# Designing a minibinder against an archaeal peptidase A2 domain

The target, a peptidase A2 domain-containing protein from a Candidatus Woesearchaeota archaeon: MPSFKYQEGKSLLFETIKRPLIELEIYSEKSGKWIAISDVLADTGADICLLPRFIGDLLVGKVTTGTYKEIRGIVPNTFLNGYIHKLKIKIANYEFIAPVFIADSDNVTPILGRNESLDLFKACFDGEITNIEEK

The starting binder, a miniprotein of 71 residues: MSDDSFKNYSIIARLARDEDGREVMQVRIEFEDSDGKRVAHEFVLRDGEVIKGPNMSVSELVDFILEQLAQ

The site centered on the target's strand from K33 to D39, flanked by a helix carrying F54, D57 and L58 and a loop from D106 to P110. The binder's first strand paired with that target strand through backbone hydrogen bonds, while the binder's helix lay against the target's F54, L58 and I35.

All structures here were computed, and each outcome came from comparing predicted interfaces, not from measurement. Swaps and numbered positions always refer to the binder.

## 1. Positions 25 and 66

We begin with M to H at position 25 and L to I at 66, which scored far below the starting design. M25 had grazed the target's F54 and nearby loop, and L66 had rested on target K30 and L58. The new design could not be placed reliably, so contacts cannot tell us why.

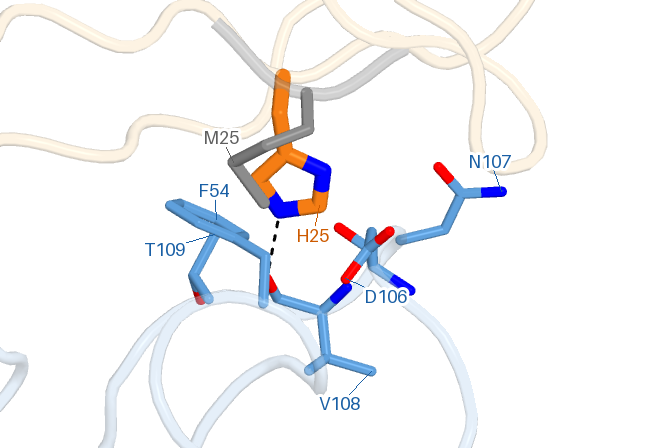
M to H at position 25 near target F54 and D106 to T109, with the old side chain gray, the new one orange and the target's residues blue. The close-ups each come from a single predicted structure, whose polar contacts are dashed; the text follows the consensus of the predictions, so the two can differ.

## 2. Positions 23 and 69

With E to Q at position 23 and L to A at 69, predicted affinity was lower. Position 23 still brushed target N107. But L69 had covered target S31 and I35, and alanine reached neither, suggesting that this helix position needed a longer nonpolar side chain.

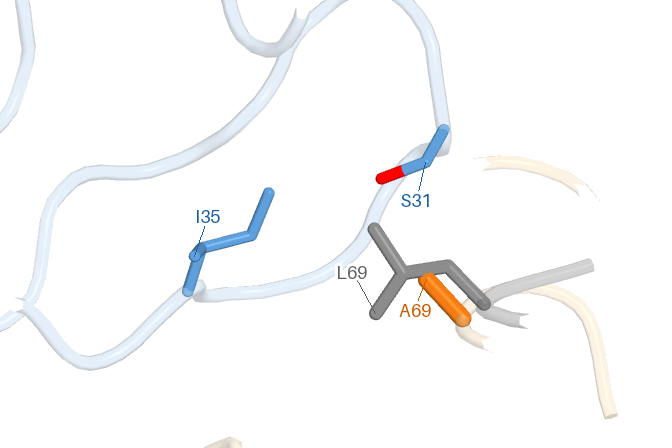
L to A at position 69, with target S31 and I35.

## 3. Positions 6, 9, 17 and 69

Next came F to P at position 6, Y to R at 9, R to E at 17 and L to M at 69. Predicted affinity held about level. Positions 6 and 17 gave up only faint contacts, position 9 lost its backbone hydrogen bond to target A36, and methionine still covered target I35. The start remained the running best.

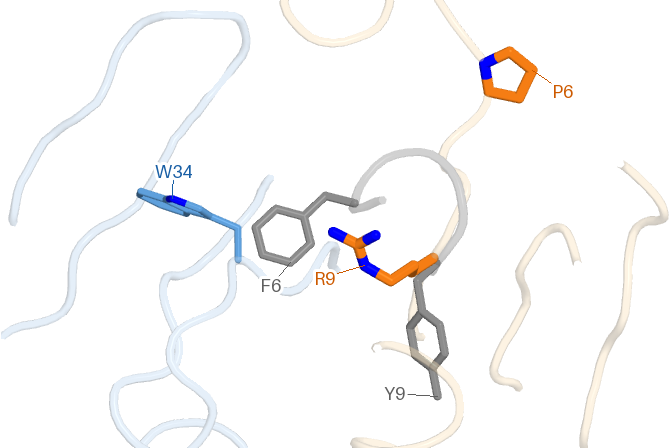
F to P at position 6 and Y to R at 9 near target W34, with the old binder laid onto the new pose.

## 4. Positions 9, 10, 15 and 69

This design combined Y to F at position 9, S to K at 10, L to P at 15 and L to M at 69. Predicted affinity increased, and it became the running best.

Lysine added a salt bridge to the target's E23, an acid that serine had not reached. F9 and M69 kept their predecessors' contacts, while P15 touched less of the target's loop, holding only T109. The salt bridge is a plausible explanation, though no swap was tested alone.

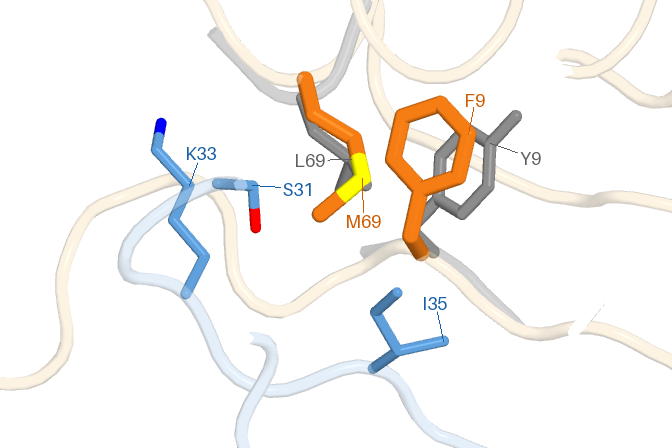
L to M at position 69 and Y to F at 9, with target S31, K33 and I35.

## 5. Positions 10, 12, 65 and 66

The modelled interaction got much weaker with K to D at position 10, I to Y at 12, I to L at 65 and L to R at 66. No trustworthy pose emerged. We can only suspect that aspartate repelled the target's E23, or that arginine suited the greasy target L58 poorly.

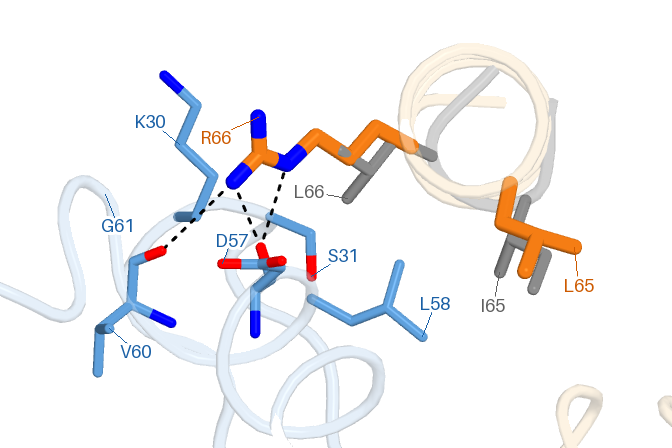
L to R at position 66 and I to L at 65, near target K30, D57 and L58.

## 6. Positions 9, 23, 25 and 62

F to W at position 9, E to D at 23, M to F at 25 and V to T at 62 together scored below the running best. W9 kept the backbone pairing, and F25 shifted toward target P52, F54 and D106. The shorter D23 lost a hydrogen bond to target N107. Threonine, shaped like valine but polar, let go of target F54 and L58, which may have cost hydrophobic burial.

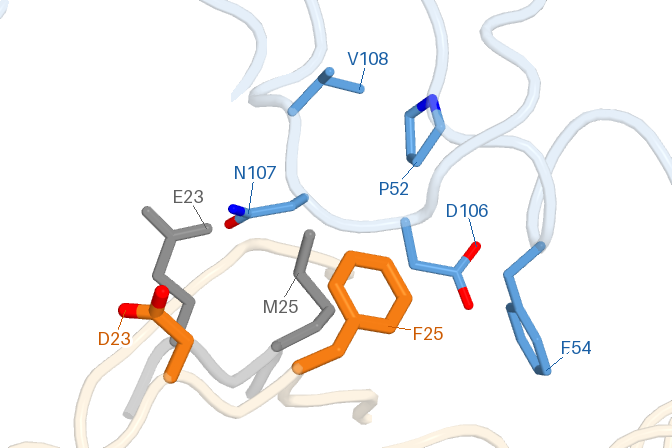
M to F at position 25 and E to D at 23, with target P52, F54 and D106 to V108.

## 7. Position 64

A single swap, F to W at position 64, was predicted to stabilize the complex and was carried forward. Neither ring made lasting contact with the target. Elsewhere, binder N8 gained a hydrogen bond to target E25 and leaned on target W34, so the effect was presumably indirect.

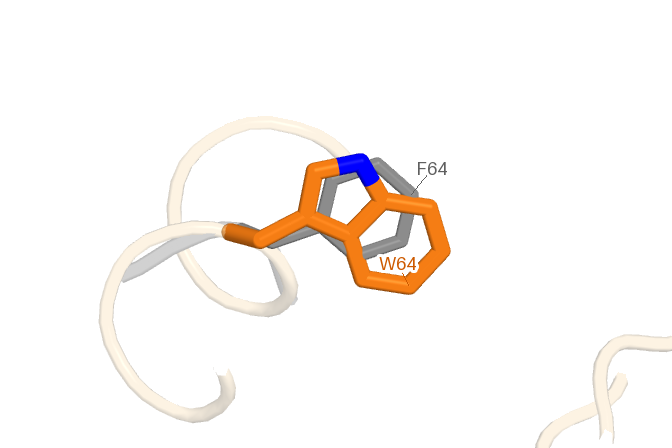
F to W at position 64, with no target residue close enough to draw.

## 8. Positions 11, 14, 45 and 70

After I to L at position 11, R to Q at 14, L to I at 45 and A to E at 70, predicted affinity decreased. Glutamine reduced a salt bridge with target D39 to a neutral hydrogen bond, one likely cost. Leucine kept the strand pairing but traded target I35 for I55, and binder N8 lost its new contacts. I45 stayed on target F54, while E70 only skimmed target K33.

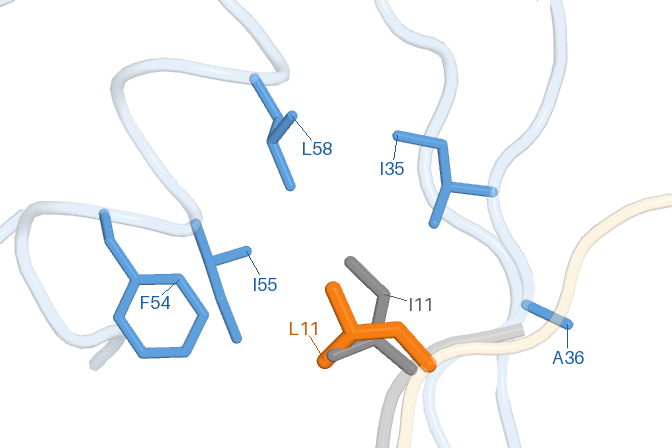
I to L at position 11, among target I35, A36, F54, I55 and L58.

## 9. Positions 24 and 54

V to I at position 24 with P to G at 54 scored above the running best and replaced it. Position 24 just brushed target N107 before and after, and position 54 stayed off the interface. Binder P15 took over contact with target V108 from M25, while N8's contacts disappeared. These shifts do not clearly explain the gain.

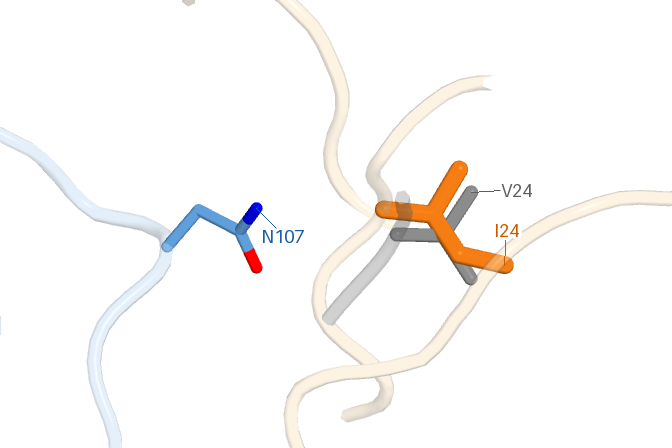
V to I at position 24, beside target N107.

## 10. Positions 14 and 27

Predicted affinity was far lower with R to L at position 14 and V to D at 27. Leucine could not form the salt bridge with target D39. Aspartate still met target F54, but now pressed a charge against a nonpolar ring, and binder A13 slipped off that ring. Either mismatch could have contributed.

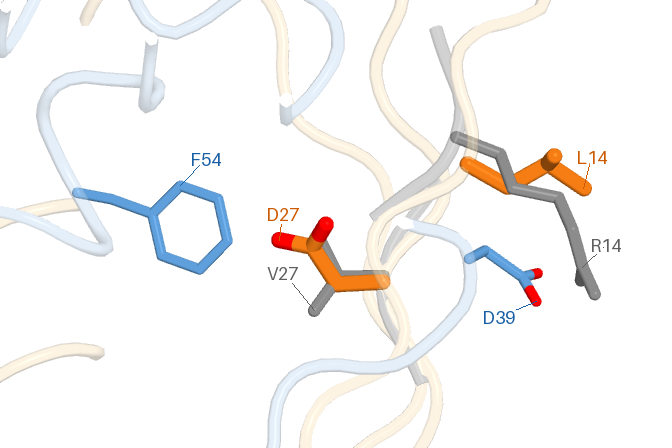
R to L at position 14 and V to D at 27, with target D39 and F54.

## 11. Positions 23 and 25

E to R at position 23 and M to A at 25 scored about even with the running best. Arginine lost the hydrogen bond to target N107 but stayed against it, and alanine touched target D106 and N107. Neither that bond nor a long side chain at 25 seemed essential.

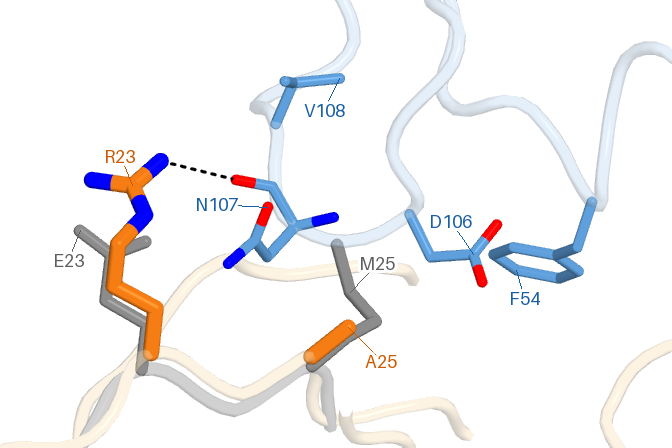
M to A at position 25 and E to R at 23, near target F54 and D106 to V108.

## 12. Position 41

H to Y at position 41 left the modelled interaction essentially unchanged. Neither side chain on this third binder strand engaged the target, and the swap was not kept.

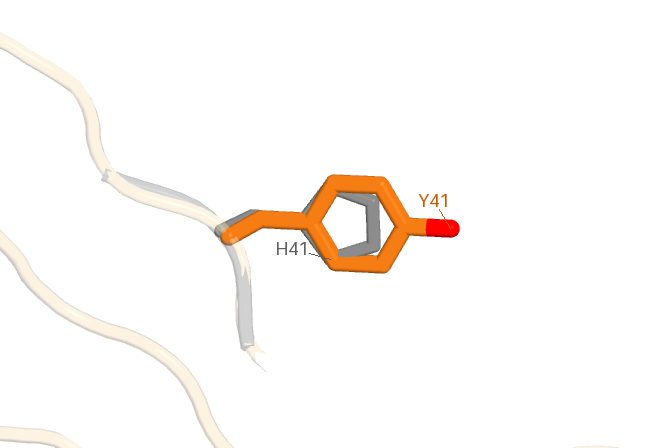
H to Y at position 41, with no target residue within drawing range.

## 13. Positions 6, 12, 23 and 65

Swapping F to I at position 6, I to V at 12, E to D at 23 and I to N at 65 was predicted to destabilize the complex greatly. Position 6 left target E25 for a backbone hydrogen bond to target K33. V12 stayed on target D39, and D23 lost the hydrogen bond to target N107. The polar N65 hardly reached target L58, so losing isoleucine's nonpolar contact may have mattered.

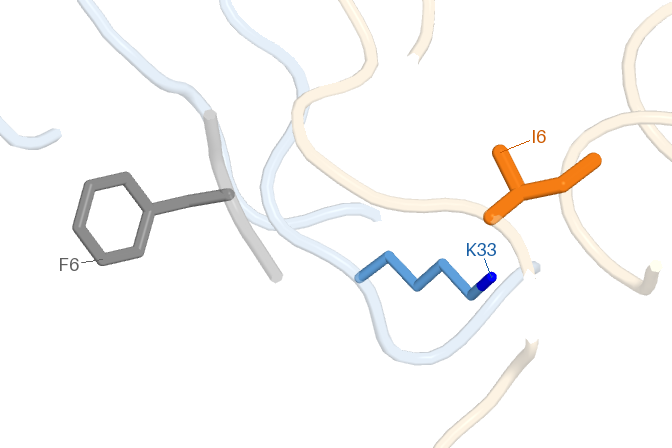
F to I at position 6 near target K33, with the old binder laid onto the new pose.

## 14. Positions 6, 10, 12 and 62

With F to W at position 6, K to R at 10, I to T at 12 and V to I at 62, the modelled interaction got weaker. Arginine preserved the salt bridge to the target's E23, T12 touched target S38 and D39, and I62 kept valine's partners. Only W6 lost its contact, with target E25, which leaves the decline largely unexplained.

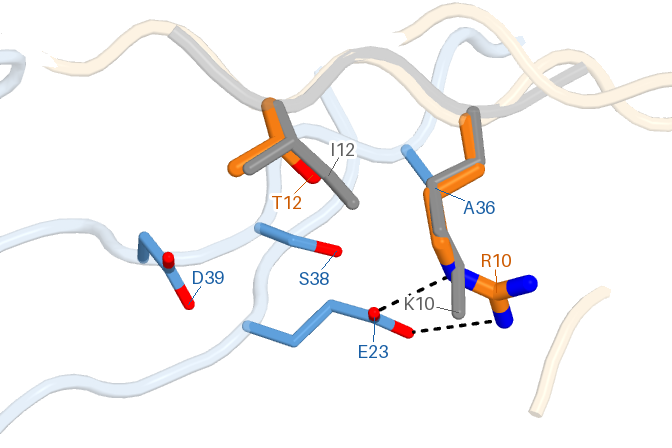
K to R at position 10 and I to T at 12, with target E23, A36, S38 and D39.

## 15. Positions 44 and 61

V to I at position 44 and L to F at 61 made no real difference to predicted affinity. Position 44 remained off the interface. F61 newly reached target F54, but binder A13 lost it, perhaps an even exchange.

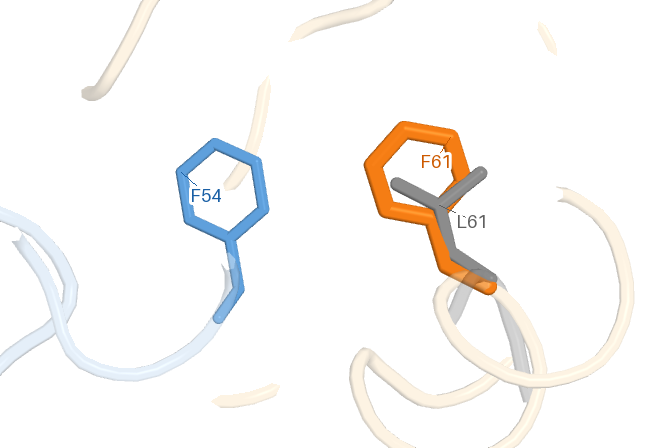
L to F at position 61, beside target F54.

## 16. Positions 1 and 2

M to N at position 1 and S to P at 2 scored on a par with the running best. These residues at the binder's tip had no stable partner on the target before or after.

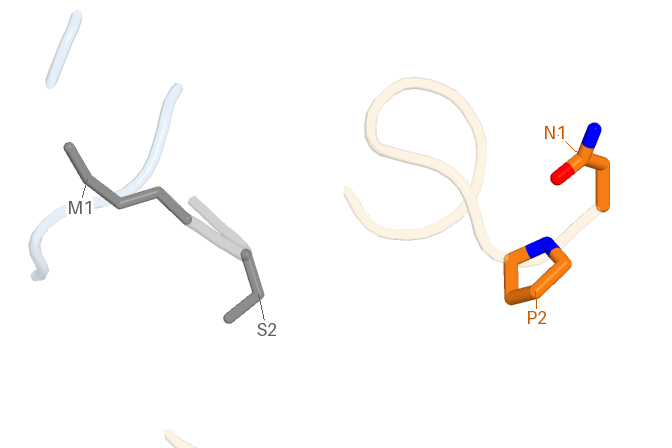
S to P at position 2 and M to N at 1, with the old binder laid onto the new pose and no target residue near enough to draw.

## 17. Positions 6, 16, 26 and 51

Predicted affinity stayed about the same with F to Y at position 6, A to S at 16, Q to P at 26 and I to V at 51. Tyrosine sat more loosely on target E25, S16 grazed target N107, and the other two stayed clear. New hydrogen bonds, from binder S5 to target E25 and binder R14 to the backbone of target E8, brought no net gain.

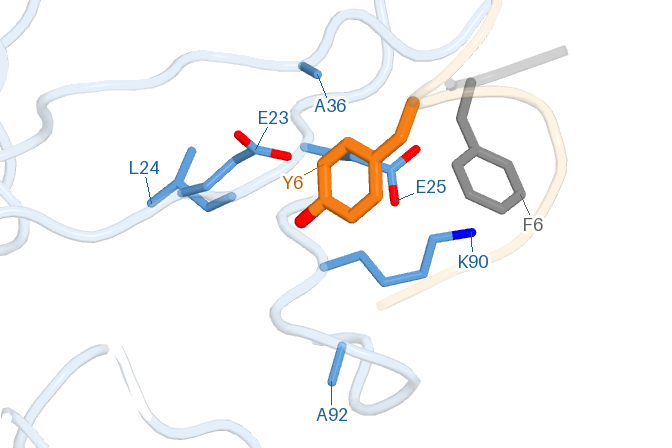
F to Y at position 6 near target E23, E25 and A36, with the old binder laid onto the new pose.

## 18. Positions 16 and 41

Pairing A to S at position 16 with H to Y at 41 left the modelled interaction much as it was. Neither position held on to the target before or after, and the running best stood.

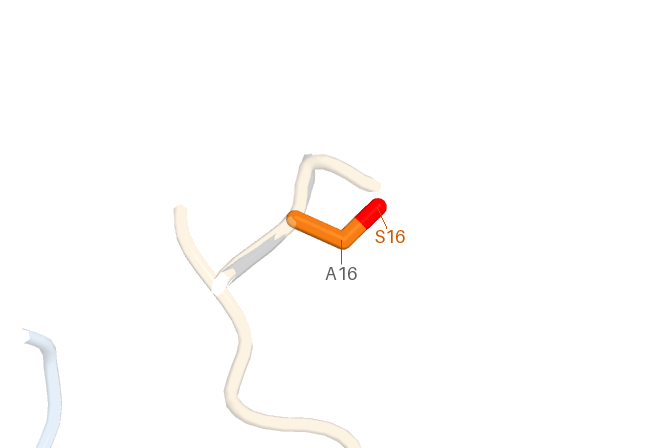
A to S at position 16, with no target residue close enough to show.

## 19. Positions 5, 7, 10 and 23

S to R at position 5, K to H at 7, K to F at 10 and E to Y at 23 gave a lower predicted affinity. R5 and H7 stayed off the target, and Y23 lost the hydrogen bond to target N107. F10 lay against the target's E23, A36 and S38 but could not form a salt bridge, suggesting that charge counted for more there than coverage.

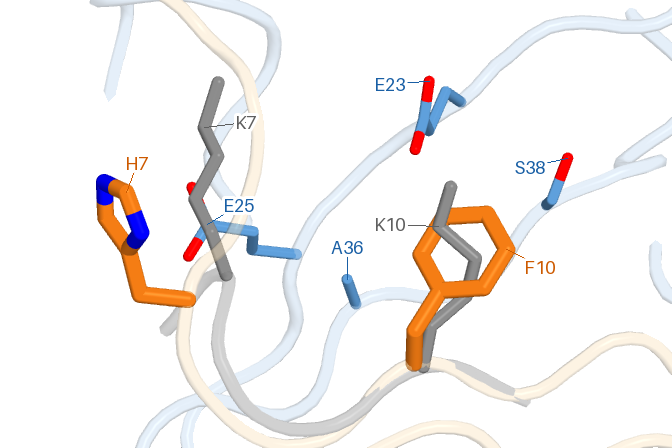
K to F at position 10 and K to H at 7, with target E23, E25, A36 and S38.

## What this target wants

The best design overall was design 9: MSDDSFKNFKIIARPARDEDGREIMQVRIEFEDSDGKRVAHEFVLRDGEVIKGGNMSVSELVDWILEQMAQ

It carried the swaps from designs 4, 7 and 9 and scored far above the start, with a confidently predicted interface.

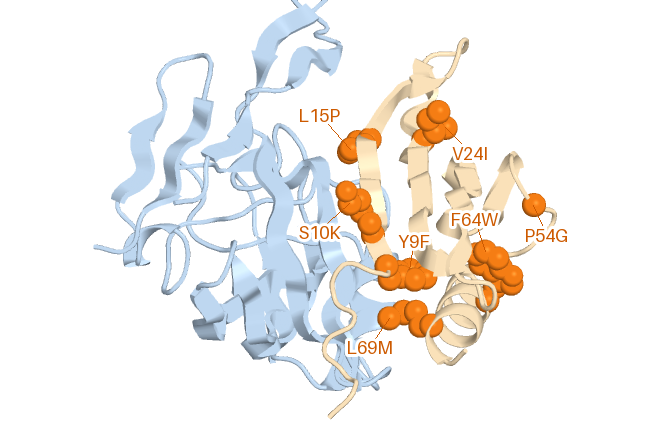
The final complex, with the target pale blue, the binder pale orange and side chains that differ from the start as orange spheres.

Since most swaps came in groups, the lessons for single positions are inferences. The predictions favor a binder strand paired with target A36 and S38 through the backbone at positions 9 and 11. Along it, they favor positive charges facing the target's acids: lysine at 10 for target E23 and arginine at 14 for target D39.

They also favor a nonpolar face, with binder A13, V27, L45 and V62 on target F54, binder V62, I65 and L66 on target L58, and binder I11 and M69 on target I35. Binder W64, and I24 with G54, helped in the models despite little or no direct contact.

The predictions argue against removing either positive charge, shrinking position 69 to alanine, or putting polar or charged side chains at 27, 62, 65 or 66.